# Shaping a minibinder against a potassium transporter

The target was a potassium transporter, or possibly one domain of it, and the binder was a miniprotein of 72 residues.

Target sequence: MFSTRRPAPAERPKERRHTNPDAVAVIGLGRFGSALALELMRNGAEVLGIDDSENTVQELNGQLTTVARADATREEALRQLGVDEFDKVVVGIGTDIQASILVASRLLKFDRPEIWAKAITEPHAEILDQLGVHHVIRPEHDMGVRSAHLIRGRVLDFAQIDEGFAMVRCAVPEQVQQRPLDTLGLHTRYGVSIVAVRRPGEGWVPTELSTVLYEDDQVLVTGPTDKAEAFSNLS

Starting binder: MTLIIPVPNFDTLMSPDSPFRRFLSRRQLRQLRRLLRRDGRRRRDRFEIDGRVFRFERDDDGRVVRIIIELR

Folding the sequences together gives this model.
């Protein structure tokens, strides 16, 4: 049973009559930052893109809600651009670790923004964590890990939920076919749960205790990463 | 340092609940709106209002499509 803790009776949240909750500032518009900014736009967010390169700013001009050419390592520039009034800020600086750390340090002096920052190396990620950055992202590392799981295993898709816990899409192992799920001892024998099934030519549906799996189905399986992968590799 | 605002986004970005609203004084906002509305016979592309420089960028038809705010 999950523990539920009543929220502390804090002061009521300040009414936010003048701030768009879907407004995001993206600092560093290289490959990661520009792709992230454009996807946010596609999903209906208002985006301020910030880069110190005139060419980069001009490439995105007209594609984002607004763009600025600025040196984001300067606190005054961030304040003049109103970055301190955003609820969400992303540091997408790709190769300049010094600039990334400086920008993150400036942003952490602001009370309001929740900060995501791209880390290039493990020491970079450690420094960002030590500074107090709210979300440290390692996109090349994470995609490399994900791709290795796809290349080596029989998984059809892989998502790490937390450190050590994953969801995998895979074919149905022969050992779990043609019997209701609740007869299989999935937790005891394999350490996993099967949470959804896709029949050939159909959409995904949640499983039930009486669900029976067949050879041509696909499944979504959750559990500790090593156990979910071991399950997917059963023949 | 420059901020570039597409004209279709201008009113949204200058709404009271936008983080971008603080870039313009009420006078600057009023004068920019007037200049955008009256942009016909006089083709001025660079303005200074209360010490801040603004520029208009136009398409091939001469319509203002972007507002550039020079920040210091």
């Amino acid at each position: 049973m999950f523990s539920t803790r009543r929220p502390a009776p804090a002061e009521r949240p300040k009414e936010r009559r003048h701030t768009n909750p879907d407004a995001v500032a993206v600092i560093g518009l290289g490959r990661f930052g520009s792709a992230l900014a454009l996807e946010l736009m596609r999903n209906g967010a208002e985006v301020l893109g910030i880069d110190d390169s005139e060419n980069t700013v001009q490439e995105l001009n007209g594609q984002l809600t607004t763009v600025a050419r600025a040196d984001a390592t300067r606190e005054e520039a961030l304040r003049q651009l109103g970055v301190d009034e955003f609820d969400k800020v992303v540091v997408g600086i790709g190769t300049d670790i010094q600039a990334s750390i400086l920008v993150a340090s400036r942003l952490l002096k602001f009370d309001r923004p929740e900060i995501w920052a791209k880390a290039i190396t493990e020491p970079h990620a450690e420094i960002l964590d030590q500074l107090g950055v709210h979300h440290v992202i390692r996109p090349e590392h994470d995609m490399g890990v994900r791709s290795a799981h796809l290349i080596r295993g029989r998984v059809l898709d892989f998502a790490q939920i937390d450190e050590g816990f994953a969801m995998v899409r895979c074919a149905v192992p022969e050992q779990v076919q043609q019997r209701p799920l609740d007869t299989l001892g999935l937790h005891t024998r394999y350490g996993v749960s099967i949470v959804a099934v896709r029949r050939p030519g159909e959409g995904w549906v949640p499983t039930e205790l009486s669900t029976v799996l067949y050879e041509d189905d696909q499944v979504l399986v959750t559990g500790p990463t090593d156990k979910a992968e071991a399950f997917s590799n059963l023949s | 340092m420059t901020l570039i605002i597409p004209v279709p986004n201008f009113d949204t970005l200058m709404s009271p609940d936008s983080p971008f609203r603080r870039f313009l004084s009420r006078r600057q906002l009023r004068q920019l709106r007037r200049l955008l509305r009256r942009d016909g016979r006089r083709r001025r592309d660079r303005f200074e209002i209360d010490g801040r420089v603004f520029r208009f960028e136009r398409d091939d038809d001469g319509r203002v499509v972007r507002i550039i705010i020079e920040l210091r």

The site on the target spanned strand residues including Glu46 to Leu48 and Thr66 to Ala70, helix residues including Gln80, Leu81, Asp84 and Glu85, and loop residues including Thr65, Phe86 and Asp87. All structures and outcomes were computed, with designs judged by a predicted interface score, and none was confirmed by experiment. Each candidate was made by swapping binder residues in the best design so far and was compared with it.

## 1. Thr2 to Met, Asn9 to Gln, Asp17 to Glu

With Thr2 to Met, Asn9 to Gln and Asp17 to Glu, predicted affinity fell. In the starting binder, Thr2 paired backbone to backbone with target Arg69, helix residue Asn9 hydrogen-bonded to the backbone of target Thr65, and loop residue Asp17 lay against target His18 and Thr19. Glutamine's extra length may have misplaced the amide, but the candidate could not be positioned reliably, and no single swap could be blamed.

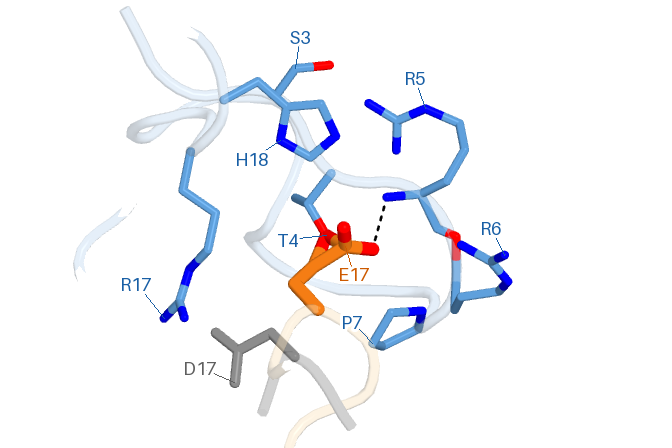
Asp17 to Glu with target Arg17, His18 and residues Ser3 to Pro7, showing the old side chain in gray, the new in orange and the target in blue. In every panel, a dashed line is a polar contact in that particular model; the text follows the consensus of the predictions, so the two can differ.

## 2. Leu3 to Gln, Ile4 to Asp, Glu57 to Leu

The candidate combining Leu3 to Gln, Ile4 to Asp and Glu57 to Leu was inferior by the score. On the binder's first strand, Leu3 had packed against target Thr66, and Ile4 had both packed and paired with target Val67. Glu57 only grazed target Asn61. No dependable binding mode emerged, plausibly because polar side chains were costly to bury where the strands met.

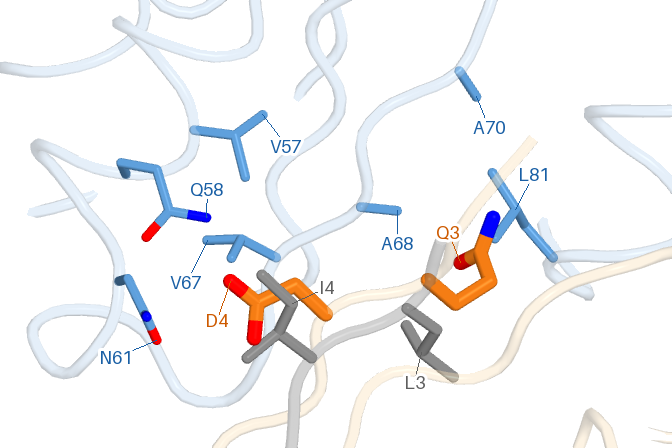
Ile4 to Asp and Leu3 to Gln, laid onto the earlier design's pose, near target Asn61, Val67, Ala68 and Leu81.

## 3. Asp17 to Arg

Swapping Asp17 to Arg left predicted affinity about level. The aspartate had rested against target His18 and Thr19, whereas the arginine merely brushed target Thr19 and Asn20. Tolerance of a charge reversal suggested that this loop position contributed little. The starting design was retained.

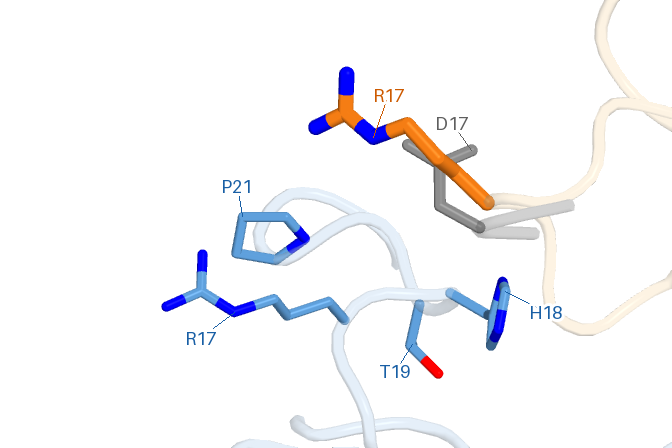
Asp17 to Arg beside target Arg17, His18, Thr19 and Pro21.

## 4. Leu3 to Phe, Phe20 to Val, Leu71 to Ile

After Leu3 to Phe, Phe20 to Val and Leu71 to Ile, the modelled interface deteriorated. The binder's Phe20 had covered target Leu48, Thr66 and Phe86, while Leu71 had only skimmed target Gln80 and Leu81. Valine may have underfilled the first patch, or a ring at position 3 may have crowded the strands. The model was too uncertain of the binder's placement to tell.

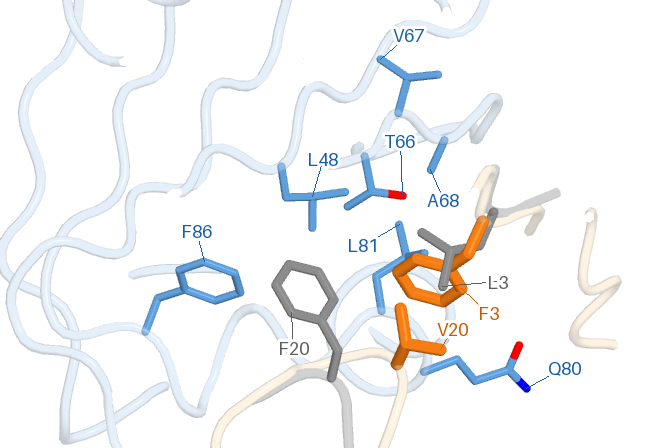
Leu3 to Phe and Phe20 to Val, laid onto the earlier design's pose, near target Leu48, Thr66, Leu81 and Phe86.

## 5. Met1 to Ile, Leu3 to Val, Pro19 to Arg

With Met1 to Ile, Leu3 to Val and Pro19 to Arg, predicted affinity rose. Ile1 preserved methionine's packing against target Ala70, Ala77, Gln80 and Leu81, and Val3 touched the target only lightly. Pro19 had simply leaned on target Phe86. Arg19 kept that contact, reached target Thr19 and Ala23, hydrogen-bonded to the backbone of target Asn20 and Glu85, and formed a salt bridge with target Asp87.

These gains may have outweighed the nearby like charge of target Arg112 and the binder's loss of Arg22 packing on target Glu85, although the swaps were not separated. All three were carried forward.

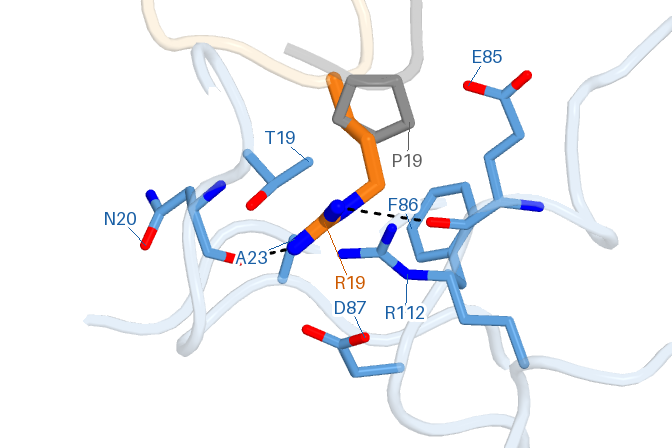
Pro19 to Arg among target Asn20, Ala23, Glu85, Phe86, Asp87 and Arg112.

## 6. Ile5 to His, Leu13 to Val, Arg19 to Leu

Together, Ile5 to His, Leu13 to Val and Arg19 to Leu gave a candidate inferior by the score. Ile5 had grazed target Thr66, and Leu13 had packed against target Thr65. Leucine at position 19 could supply neither arginine's hydrogen bonds nor its salt bridge with target Asp87. That was one likely cost, though no trustworthy pose was available to show it.

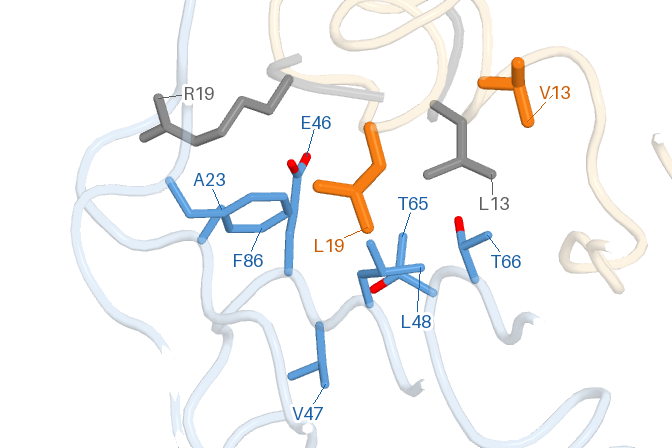
Arg19 to Leu and Leu13 to Val near target Ala23, Leu48, Thr65 and Phe86.

## 7. Ile1 to Leu, Val3 to Ser

When Ile1 to Leu accompanied Val3 to Ser, predicted affinity fell sharply. Ile1 had nestled against target Ala70, Ala77, Gln80 and Leu81, with Val3 lightly touching target Thr66 to Ala68 and Leu81. The binder no longer had a reliable placement. Both original residues were beta-branched and hydrophobic, so losing both may have destabilized the strand and its packing.

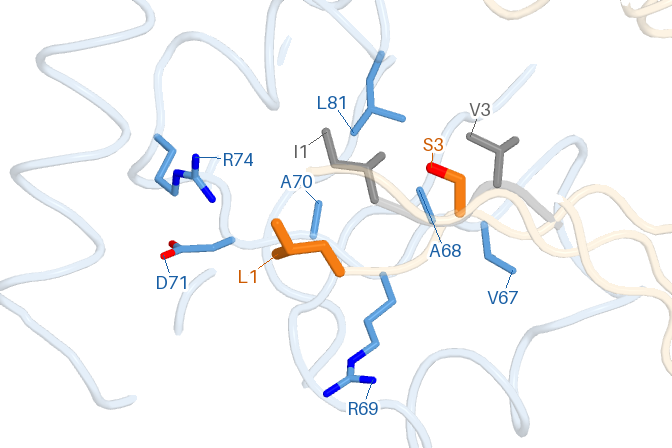
Ile1 to Leu and Val3 to Ser beside target Val67 to Ala70 and Leu81.

## 8. Leu24 to Ala, Arg72 to Gly

The modelled interface improved with Leu24 to Ala and Arg72 to Gly. Loop position 24 had no lasting contact with the target in either form, and the binder's terminal residue only brushed target Gln80 before and after. The contacts therefore did not explain the gain. Both swaps entered the best design so far.

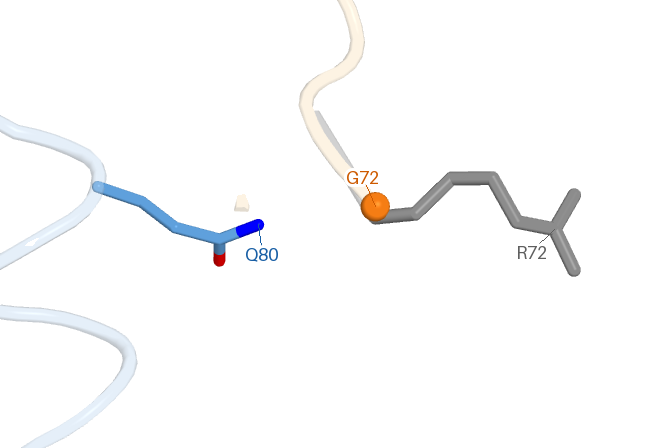
Arg72 to Gly next to target Gln80.

## 9. Asn9 to Gln, Arg22 to Asp, Leu71 to Phe

Asn9 to Gln, Arg22 to Asp and Leu71 to Phe together lowered predicted affinity. Gln9 lost the hydrogen bond to the backbone of target Thr65. Arg22 had bonded to the backbone of target Arg79 and packed on target Gly82, but Asp22 made no steady contact, perhaps repelled by target Asp84 and Glu85. Phe71 packed on target Gln80 as leucine had. The binder also shifted, its Phe23 settling on target Leu48 and Thr66 as its Phe20 left that threonine.

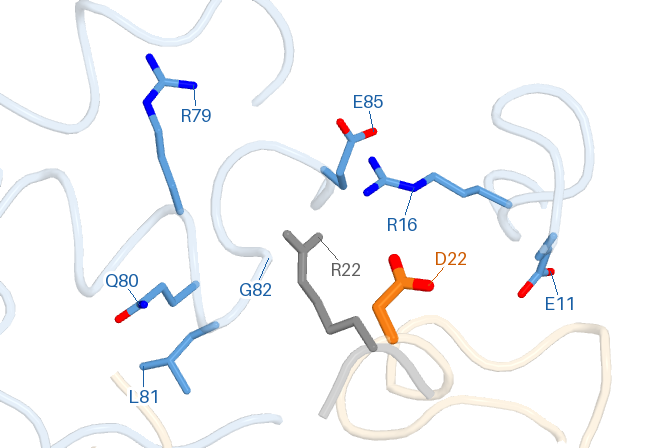
Arg22 to Asp near target Arg79, Gly82 and Glu85.

## 10. Arg66 to Asn

By the score, Arg66 to Asn made no appreciable difference. On the binder's fourth strand, packing against target Asn61 gave way to a hydrogen bond with the same residue. The exchange appeared to be roughly even, and arginine stayed.

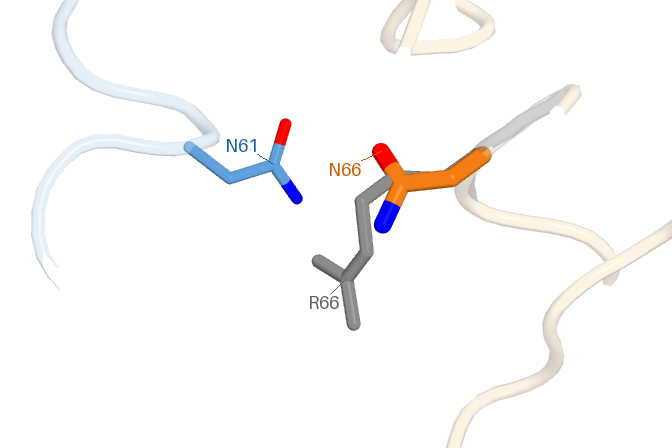
Arg66 to Asn beside target Asn61.

## 11. Met14 to Ala

Trimming Met14 to Ala made the modelled interface deteriorate. Neither side chain held a contact with the target, so the contacts offered no explanation. Methionine may instead have supported the binder's first helix from within the fold.

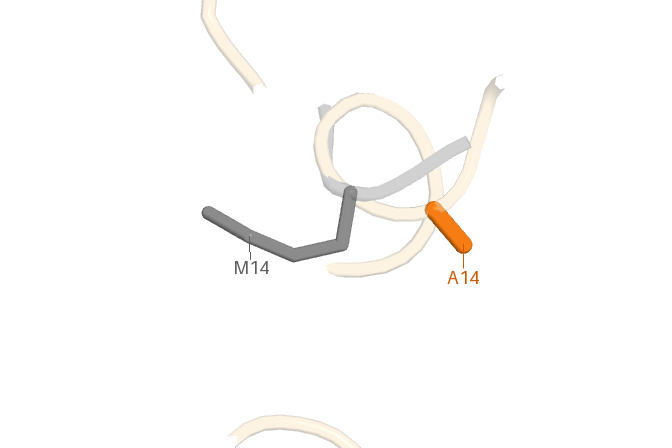
Met14 to Ala, with no target residue close enough to be drawn.

## 12. Asn9 to Tyr, Phe20 to Leu, Arg26 to Leu

The candidate carrying Asn9 to Tyr, Phe20 to Leu and Arg26 to Leu was inferior by the score. Tyr9 traded the hydrogen bond to target Thr65 for packing on target Met41, Leu64 and Thr65. Phe20 had spanned target Glu46 to Leu48, Thr65, Thr66 and Phe86, whereas Leu20 reached only Thr65. Position 26 lost a glancing contact with target Met1. New contacts from the binder's Thr12, Ser18 and Arg19 to target Glu46 apparently did not compensate.

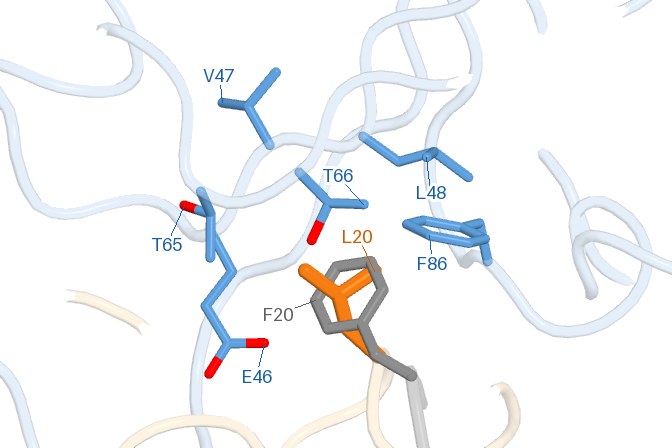
Phe20 to Leu over target Glu46 to Leu48, Thr65, Thr66 and Phe86.

## 13. Arg19 to Tyr

Predicted affinity fell when the sole swap was Arg19 to Tyr. Tyrosine kept the packing against target Ala23 but lost the contact with target Phe86, the hydrogen bonds to the target backbone and the salt bridge with target Asp87. This isolated arginine's value, which probably lay in a long, flexible chain ending in a charged hydrogen-bond donor.

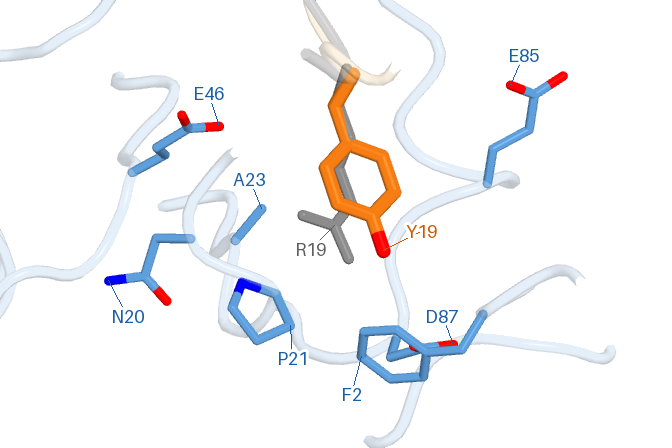
Arg19 to Tyr near target Asn20, Ala23, Glu85 and Asp87.

## 14. Ser15 to Ala, Arg19 to Phe

With Ser15 to Ala and Arg19 to Phe, the modelled interface deteriorated. Position 15 stayed clear of the target. Phe19 packed against target Ala23, Glu85 and Phe86 but made none of arginine's polar interactions, and the binder's Phe20 lost touch with target Phe86. As with tyrosine, packing alone seemed a poor substitute.

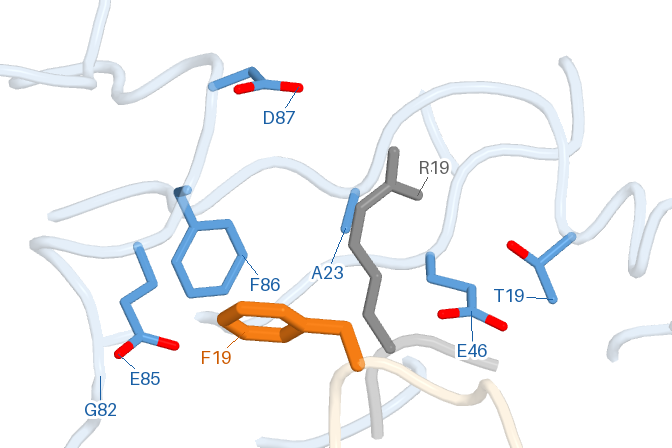
Arg19 to Phe near target Ala23, Glu85, Phe86 and Asp87.

## 15. Thr2 to Val, Arg66 to Glu

Pairing Thr2 to Val with Arg66 to Glu proved inferior by the score. Val2 maintained the backbone pairing with target Arg69, and Glu66 hydrogen-bonded to target Asn61, as the tolerated asparagine had. The contacts left the decline unexplained, and either the missing hydroxyl or the added negative charge could have contributed.

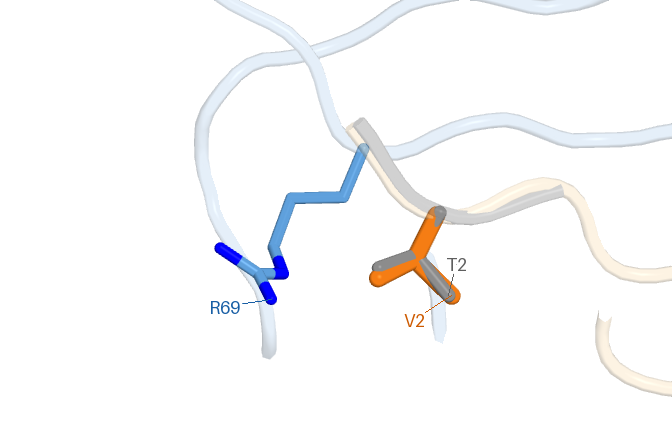
Thr2 to Val beside target Arg69.

## 16. Thr12 to Ile, Arg37 to Asp, Gly40 to Pro

Following Thr12 to Ile, Arg37 to Asp and Gly40 to Pro, predicted affinity rose. In the first helix, Ile12 packed against target Glu46, which threonine had only skimmed. Positions 37 and 40 remained out of contact. The binder's Arg19 and Arg22 also gained packing on target Glu85, and Arg22 formed a salt bridge with target Asp84. The larger hydrophobic side chain may have seated the helix better, but the distant swaps could also have helped. All three were kept.

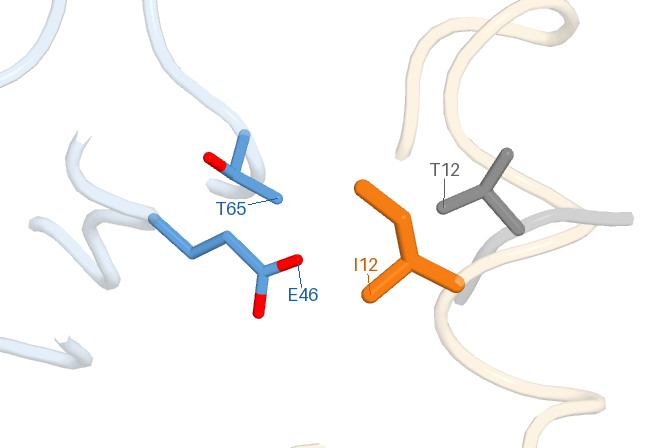
Thr12 to Ile beside target Glu46 and Thr65.

## 17. Ser15 to Arg

The single swap Ser15 to Arg was superior by the score. Serine had made no steady contact from this loop, whereas arginine formed a salt bridge with target Glu46. Its reach and positive charge, both absent from serine and alanine, probably accounted for the gain. This candidate became the best design so far.

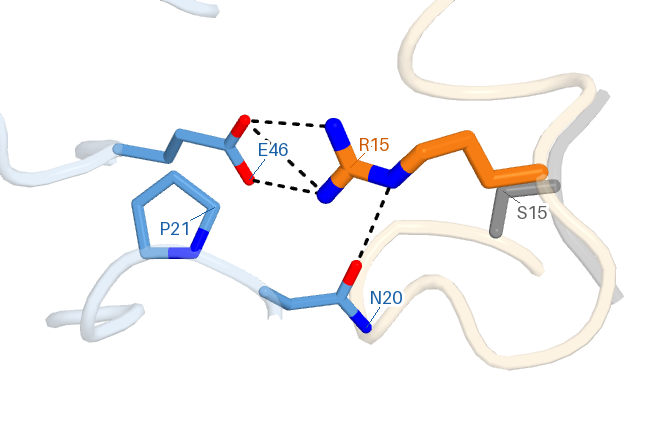
Ser15 to Arg near target Asn20, Pro21 and Glu46.

## 18. Asn9 to Leu

On changing Asn9 to Leu, predicted affinity fell steeply. Asparagine had packed on target Thr65 and hydrogen-bonded to the backbone of target Leu64 and Thr65. Leucine, similar in size but unable to form those bonds, left the binder without a dependable pose. Alongside the glutamine and tyrosine candidates, this suggested a need for both the amide and its short reach.

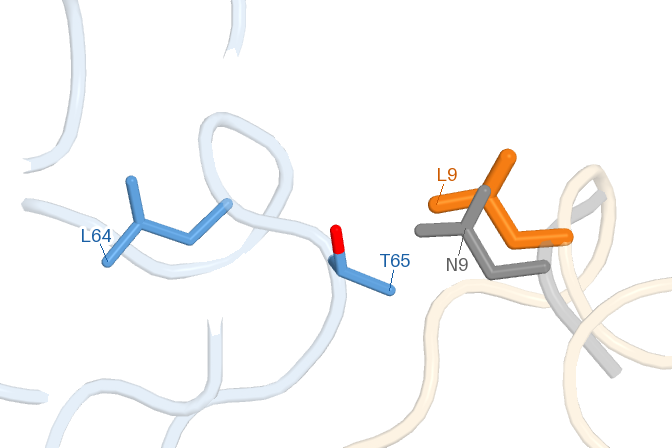
Asn9 to Leu beside target Leu64 and Thr65.

## What the predictions favored

The best design overall was candidate 17, which was far superior to the start by the score and had a confidently modelled interface. It carried Met1 to Ile, Leu3 to Val, Thr12 to Ile, Ser15 to Arg, Pro19 to Arg, Leu24 to Ala, Arg37 to Asp, Gly40 to Pro and Arg72 to Gly.

Final binder: ITVIIPVPNFDILMRPDSRFRRFASRRQLRQLRRLLDRDPRRRRDRFEIDGRVFRFERDDDGRVVRIIIELG

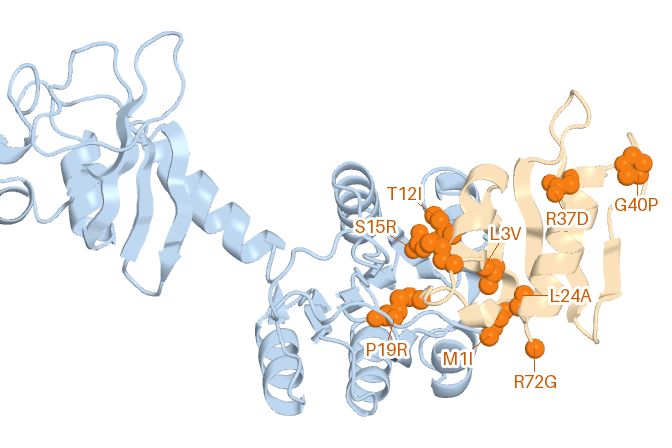
The whole final complex, with the target in pale blue, the binder in pale orange and side chains that differ from the start as orange spheres.

The predictions favored a binder strand paired with target Val67 and Arg69, with beta-branched hydrophobic residues at positions 1, 3 and 4. Beside it, the binder's Phe20 and Phe23 covered the patch around target Leu48 and Thr66, and Ile12 packed against target Glu46 and Thr65. Support for these side chains came from contacts and combined swaps.

Single swaps gave firmer evidence for asparagine at binder position 9, bonding to the target backbone, and for arginines at 15 and 19, pairing with target Glu46 and Asp87. The binder's Arg21 and Arg22 added salt bridges to the acidic patch at target Asp84 and Glu85. Positions 17 and 66 each tolerated a different polar residue.

The predictions argued against replacing the binder's Asn9, putting uncharged side chains at 19, or trimming Met14 despite its lack of target contact. More tentatively, they disfavored polar residues at 3 and 4, smaller side chains at 20 and a negative charge at 22.